Target, the CRISPR-associated protein Cas6: MTYYELIVTARLTQDMPYFTSQSIIANNINRTMLLNPKLKELHGRQGYKNYVFCNFYPMEKEKVYRKDHVYLFNLRSPNRNFLLQMKSLLPKASRDFHVLATELRTYSNLFISEISNITPAICTIDDRYWVKEDGIDLLMERIHTNVVKKTKDYNPSFEEPKENFIQYIEQINRKPIQVKYKSTTLIGNRFKIGVKTDEVSQYLANMILATGLLEKNTIGSGYCFFHK

Starting design, an 88-residue minibinder: MKYDVDINPELILASVDRAVESGDDDQQLKILFIALYLAARSSGSDSDGKSAEKLVKKLEKYMKKYFPDPREFRRAYRRALAFFRRRR

Modelled complex:
């Protein structure tokens, strides 16, 4: 399994509080997609879009991002062409930051012992969001089902595993995490996820790194680090 | 090794100039680390090398100003590499 990462170096055009980072990055990605007919179609489509991004980094000590300061964010996808188009178009379309540089990196068949999300991961249950009281077993099943669906959508020849890919899971956050996006507040959580060593489980773990953990990845939720 | 990096050298240099004018020492170091990283990665990616060469020439002026001691330069460069490695 191969995925790509676009590292964007950006200078901000105005001050912004830390909690606006996901919304700002999402809006500028969406604006960029409107510049290309195929990206515009992907933006308007229902279903998996197979990308995720992190917040601007590093965050200032006062939990702000400052005008004319330089920050980075990473945008991941298994779709190389999507990232190449973003690499070319984002400098032209971005309004809330100037793009100083872009770097495209390639990752193939990473060995993964553990994944942890650094932006909150969002799981919807009917008309609300998963919280600890809903139970970890339900969450484990939703993580597995979510990545299997993303993987089959991206690679229709993928064969579903009979067993869950997760070896162990631990919730890191004590309280649910608010995610502000436009006029909506969502609820997310942070996890450490042990990954089984078989080839299929490793494929699914790489897919999570590429596309994000659980839901709402197009607003930056579920961006992960890993440990070997 | 060939890296897939695009830069805007004019915007990078303008950002260095703005940081210098602001008097913010932490921002000056941050953008200089970023610029050094990008210059090194760009020299491996540009087919004609023109963008990387322009950036390096301008950065030499700032490097002499901020890192006149070669030991300080090596420390700054190692910090930049560590910063970018931690984001993996």
């Amino acid at each position: 399994m191969t995925y790509y990462e676009l590292i964007v170096t950006a200078r901000l055009t105005q001050d912004m509080p830390y909690f606006t980072s996901q919304s700002i990055i999402a809006n500028n990605i969406n604006r960029t997609m409107l510049l290309n007919p195929k990206l515009k179609e992907l933006h308007g489509r229902q279903g998996y879009k197979n990308y995720v991004f992190c917040n601007f980094y590093p965050m200032e000590k006062e939990k702000v991002y400052r005008k004319d300061h330089v920050y980075l964010f990473n945008l991941r996808s298994p779709n190389r062409n999507f990232l190449l188009q973003m690499k070319s178009l984002l400098p032209k379309a971005s309004r809330d930051f100037h793009v100083l540089a872009t770097e495209l990196r390639t990752y193939s068949n990473l060995f993964i012992s553990e994944i942890s999300n650094i932006t909150p991961a969002i799981c919807t249950i009917d008309d609300r969001y998963w919280v600890k009281e809903d139970g970890i077993d339900l969450l484990m099943e939703r993580i597995h089902t979510n990545v299997v669906k993303k993987t089959k959508d991206y690679n229709p020849s993928f064969e579903e595993p009979k067993e869950n890919f997760i070896q162990y899971i631990e919730q890191i956050n004590r309280k649910p995490i608010q995610v502000k996006y436009k006029s909506t507040t969502l609820i997310g959580n942070r996890f450490k996820i042990g990954v089984k060593t078989d080839e299929v489980s490793q494929y699914l773990a790489n897919m999570i790194l590429a596309t994000g953990l659980l839901e709402k990845n197009t607003i930056g939720s579920g961006y992960c680090f890993f440990h070997k | 090794m060939k890296y897939d990096v695009d830069i805007n050298p004019e915007l990078i240099l303008a950002s260095v100039d703005r940081a210098v004018e602001s008097g913010d020492d932490d921002q000056q170091l941050k953008i200089l680390f970023i610029a050094l990283y990008l210059a090194a990665r760009s020299s491996g990616s540009d087919s004609d090398g023109k963008s990387a060469e322009k950036l390096v020439k301008k950065l030499e002026k700032y490097m002499k100003k901020y890192f006149p001691d070669p030991r300080e330069f090596r420390r700054a460069y190692r910090r930049a590499l560590a910063f970018f490695r931690r984001r993996r």

The site lay mostly on the target's β-strands, with a helix and loops at its margins. The binder's short strand and the loop before it paired, backbone to backbone, with target L100, T102 and L104, close to the helical residue K87. The binder's first helix lay by target L100 and R11, its second ran from H69 and V70 across to E103 and R105, and its C-terminal end reached Y57, P58 and L72. All structures and outcomes here were computed by a predictive model, and real binding may differ.

The first mutant was R18Q. Binder R18, in the first helix, formed a salt bridge with target D68 while lying against the like-charged target R11. Carrying R18Q, the binder was predicted to bind about as well as the incumbent, which remained the starting design. Glutamine packed against D68 and hydrogen-bonded to it. Giving up an attraction and a repulsion together may have left the balance unchanged.

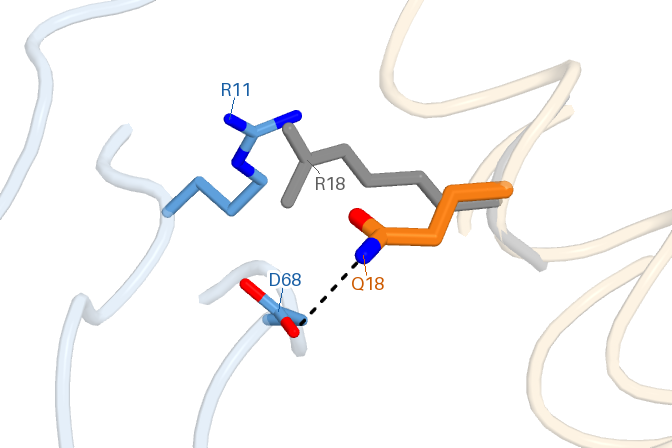
R18Q beside target R11 and D68, with the old side chain in gray, the new one in orange and the target's residues in blue. Dashes in these pictures mark polar contacts in a single prediction; the text follows the consensus of the predictions, so the two can differ.

K30E and Y37E came together in the second helix. Binder K30 lay against target P58 and hydrogen-bonded to the backbone of V70, while binder Y37 hydrogen-bonded to target E103 and R105. With both mutations, the binder's predicted binding ranked far below the incumbent's. The model could no longer place it reliably on the target. New carboxylates near target E60 and E103 might have been repelled, but neither mutation was tested alone.

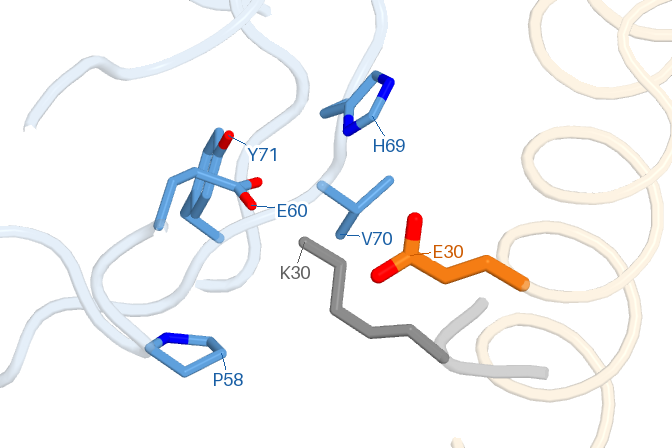
K30E near target P58, E60, H69, V70 and Y71.

L11A shortened a leucine in the binder's first helix that rested on target L100. For this mutant, the computed affinity held steady, and the incumbent stayed. Alanine only grazed L100, which suggested that the leucine's contact had been worth little.

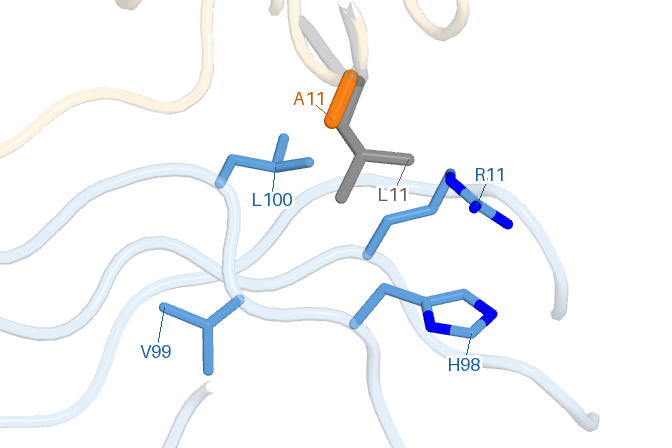
L11A facing target R11, H98, V99 and L100.

V20K put a charge further along the same helix, where valine had no lasting contact with the target. The model classed the mutation as affinity-neutral, and it was not kept. Lysine made no lasting contact either, the probable reason it was tolerated. Elsewhere, binder D24 gained a hydrogen bond to target H69, and binder Y37 lost its bond to target E103.

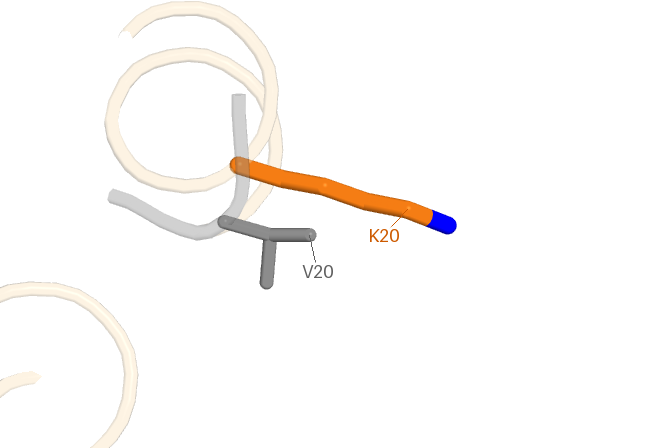
V20K, with no target residue near enough to be drawn.

R87L replaced an arginine in the binder's C-terminal loop that leaned on target Y57. The mutation was predicted to be neutral for affinity and was left behind. Leucine leaned on the same ring, so a hydrocarbon surface seemed sufficient there without a positive charge.

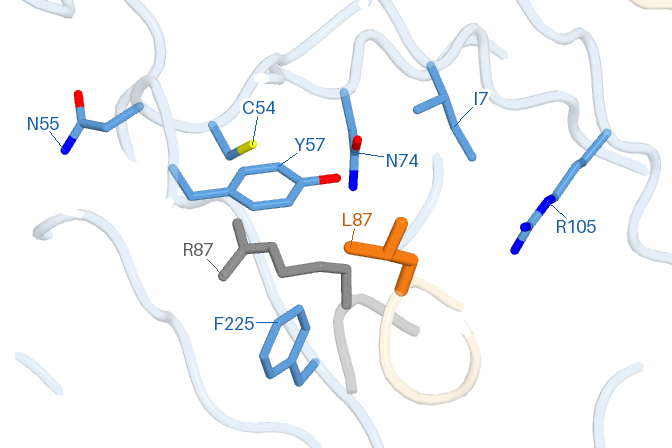
R87L among target Y57, N74, R105 and F225.

K30F put an aromatic ring in place of the binder lysine that touched target P58 and the V70 backbone. Carrying it, the binder was probably no stronger or weaker than the incumbent, which was retained. Phenylalanine spread over target P58, V70 and L72, and binder Q27 took up a hydrogen bond to the V70 backbone. These contacts may simply have made up for the lysine's lost bond.

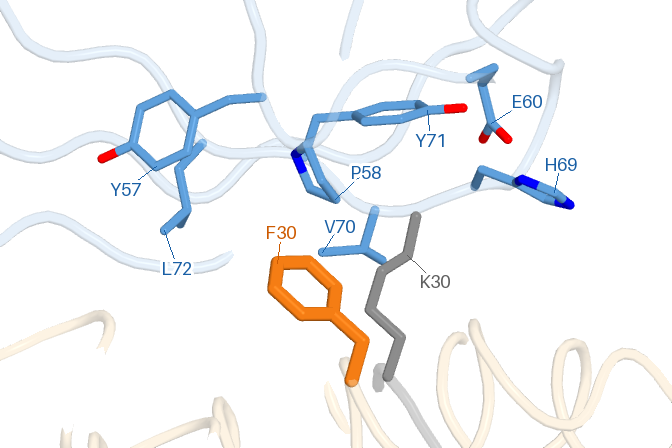
K30F near target P58, V70, Y71 and L72.

I7R and R88H were introduced as a pair. Binder I7, in the strand, only brushed target L100 and A101, and the binder's terminal R88 sat near the like-charged target R105. With these mutations, the binder likely ranked far below the incumbent, and no dependable bound arrangement emerged. Arginine may have disrupted hydrophobic packing that supported the binder's strand, but its effect could not be separated from the histidine's.

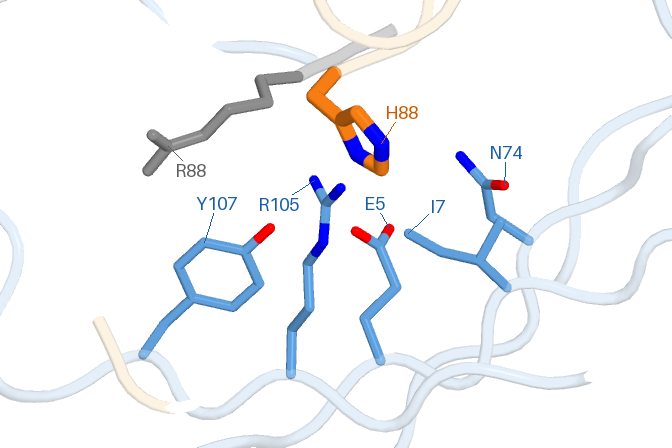
R88H near target E5, I7, N74, R105 and Y107.

D24F changed the loop between the binder's first two helices, where aspartate made only glancing contact with target H69. For this mutant, predicted affinity fell sharply, and the model found no convincing way to seat the binder. So slight a contact did not explain the loss. Aspartate often stabilizes turns and the starts of helices, so the damage may have been to the binder's own shape.

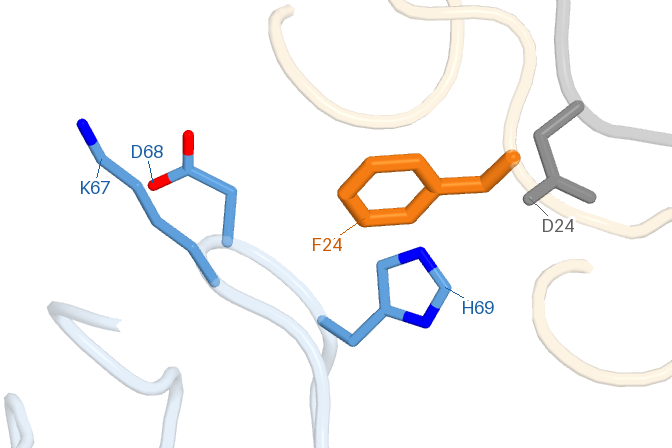
D24F near target K67, D68 and H69.

L11V exchanged the binder leucine on target L100 for a shorter, β-branched side chain. The mutation was computed to be affinity-enhancing, and this mutant became the incumbent. Valine packed against target H98 and V99 as well as L100. Binder L38 also reached target T9, and binder F83 reached V70 and Y71, although binder K30 lost its contacts and Y37 its bond to target E103. Valine may have been compact enough to let the helix settle against the strand while still filling space that alanine left empty.

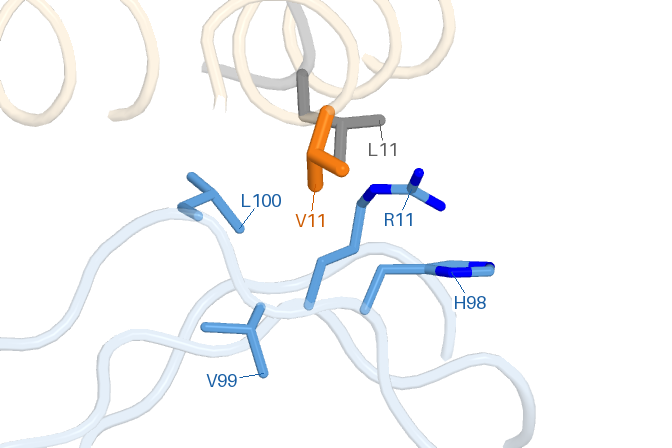
L11V facing target R11, H98, V99 and L100.

D6M was made on the L11V background. Binder D6, in the strand, formed a salt bridge with target K87 and a backbone hydrogen bond with T102. The mutation reduced predicted affinity and was dropped. Methionine kept the backbone bond and lay against K87, while binder D4 stopped packing on target L104. Nonpolar contact with the lysine was apparently a poor substitute for pairing with its charge.

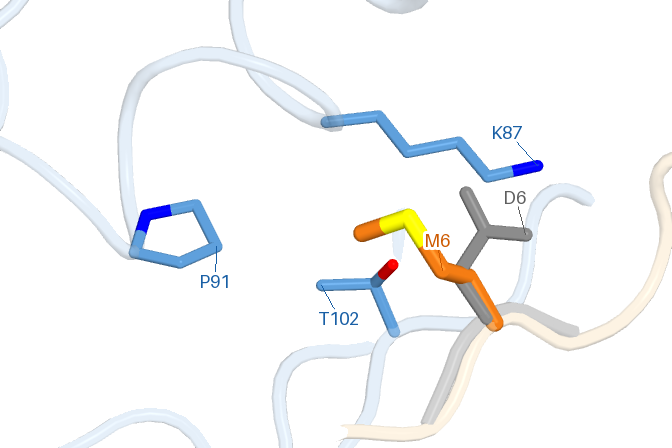
D6M near target K87, P91 and T102.

F84Y added a hydroxyl to a ring in the binder's fourth helix that rested on target L72. Carrying F84Y, the binder was probably stronger than the incumbent, and the mutation was carried forward with L11V. Tyrosine stayed on L72 and hydrogen-bonded to target T9. Binder K30 regained its bond to the target V70 backbone, while binder F83 and R86 lost contact with V70 and P58, respectively. The likely benefit was that the hydroxyl found a polar partner while the ring kept its hydrophobic seat.

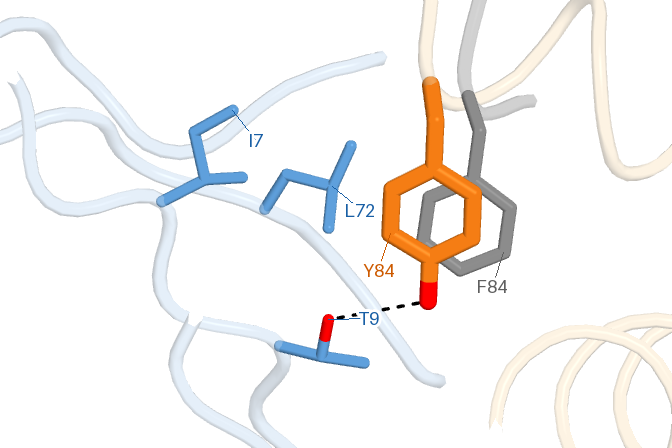
F84Y beside target I7, T9 and L72.

V11S placed a small polar residue where the binder's valine packed against target H98, V99 and L100. With V11S, predicted binding ranked below the incumbent's, so valine stayed. Serine scarcely reached target R11, V99 and L100, and a new contact between binder Y84 and target I7 did not compensate. Like alanine, it was probably too small to supply valine's packing.

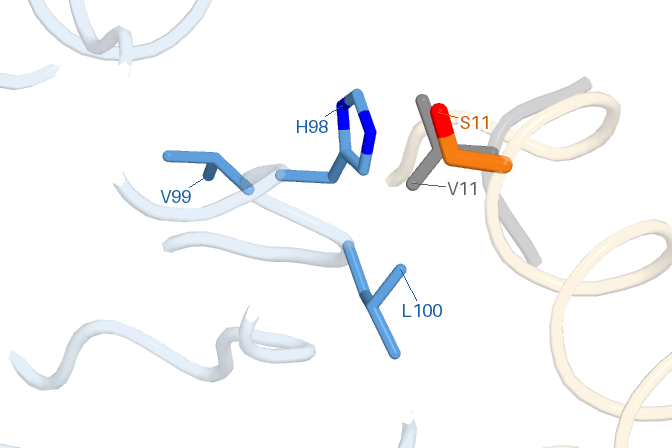
V11S facing target H98, V99 and L100.

V5I and F83Y were tested together. Binder V5, in the strand, lay against target E103, and binder F83, in the fourth helix, touched target P58, Y71 and L72. For this double mutant, the computed affinity improved, and it became the incumbent. Isoleucine stayed on E103, while tyrosine kept only the P58 contact. Binder L38 gained target L100, and binder Y84 gained packing on target I7 and a hydrogen bond, involving backbone, with R105. Neither mutated residue acquired a partner, so the benefit may have come from better seating of other residues, and neither mutation could be credited alone.

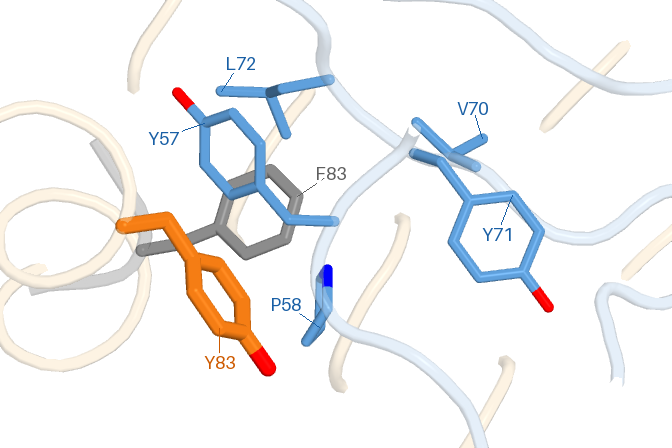
F83Y near target Y57, P58, V70, Y71 and L72.

Q27A and I34T both trimmed the binder's second helix. Q27 packed against target H69 and hydrogen-bonded to it, and I34 rested on target V70. The pair was predicted to be affinity-reducing and was not adopted. Both new residues still touched the same partners, but the Q27 hydrogen bond was gone, and binder V11, L38 and Y84 lost contact with target V99, L100 and I7, respectively. Binder D24 bonded to H69, and target E60 gained a salt bridge with binder K30 but also a like-charged neighbor in binder D26. The lost bond, poorer hydrophobic cover of V70, or both may have loosened the fit.

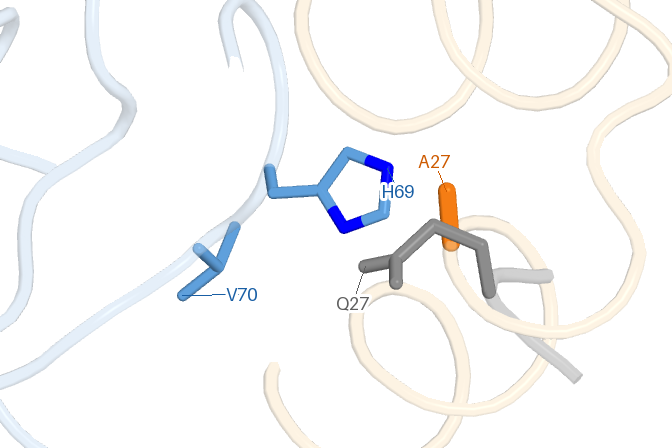
Q27A beside target H69 and V70.

D4A removed a carboxylate from the loop before the binder's strand. D4 formed a salt bridge with target K87, packed on L104 and shared a backbone hydrogen bond with it. The mutation lowered the expected affinity, and the incumbent stood. Alanine kept only the backbone bond, and binder L38 and R41 lost packing on target L100 and E103. As with D6M, the likely cost was an acidic partner for K87, here compounded by lost packing.

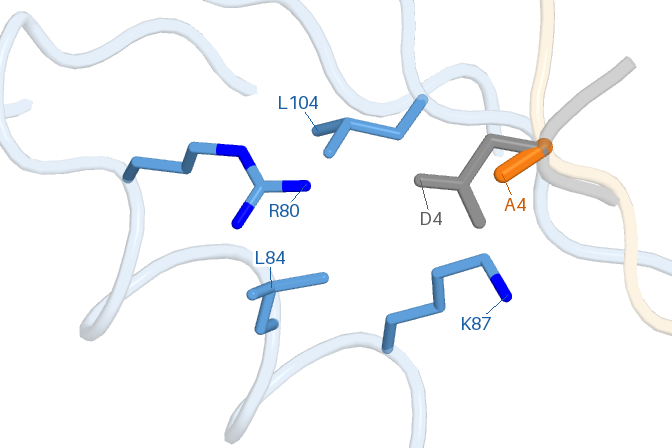
D4A near target R80, L84, K87 and L104.

The best design carried V5I, L11V, F83Y and F84Y. Its interface was modelled with confidence, and its predicted binding ranked far above that of the starting design.

Final sequence: MKYDIDINPEVILASVDRAVESGDDDQQLKILFIALYLAARSSGSDSDGKSAEKLVKKLEKYMKKYFPDPREFRRAYRRALAYYRRRR

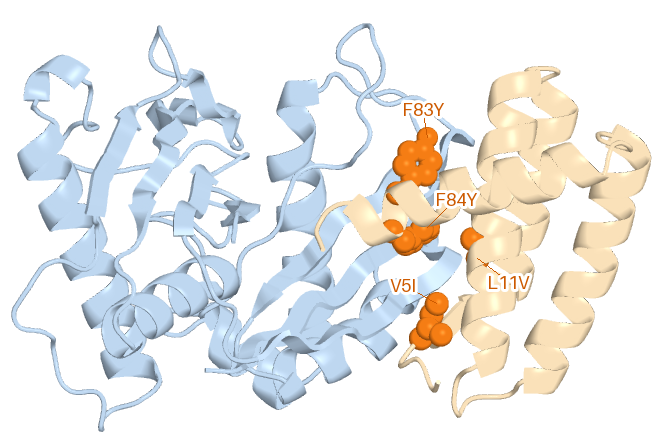
The final complex, with the target in pale blue, the binder in pale orange and the side chains that differ from the start as orange spheres.

For this target, the predictions favored backbone pairing along target L100, T102 and L104, with aspartates at both binder positions 4 and 6 to meet target K87. At binder position 11, valine suited the H98–L100 stretch best of the residues tried. At position 84, tyrosine could both cover target L72 and bond to T9. I5 and Y83 were favored as a pair, and so was keeping Q27 at target H69 with I34 on V70. Binder I12, I31 and L38 supplied further hydrophobic contact and R41 paired with target E103, though none of these was varied.

Binder positions 18, 20, 30 and 87 each accepted a different kind of side chain without predicted gain or loss. The predictions argued against removing either acid near target K87, shrinking binder V11 to serine, or pairing Q27A with I34T. They argued most strongly against K30E with Y37E, I7R with R88H, and phenylalanine at position 24, where the original residue had hardly touched the target.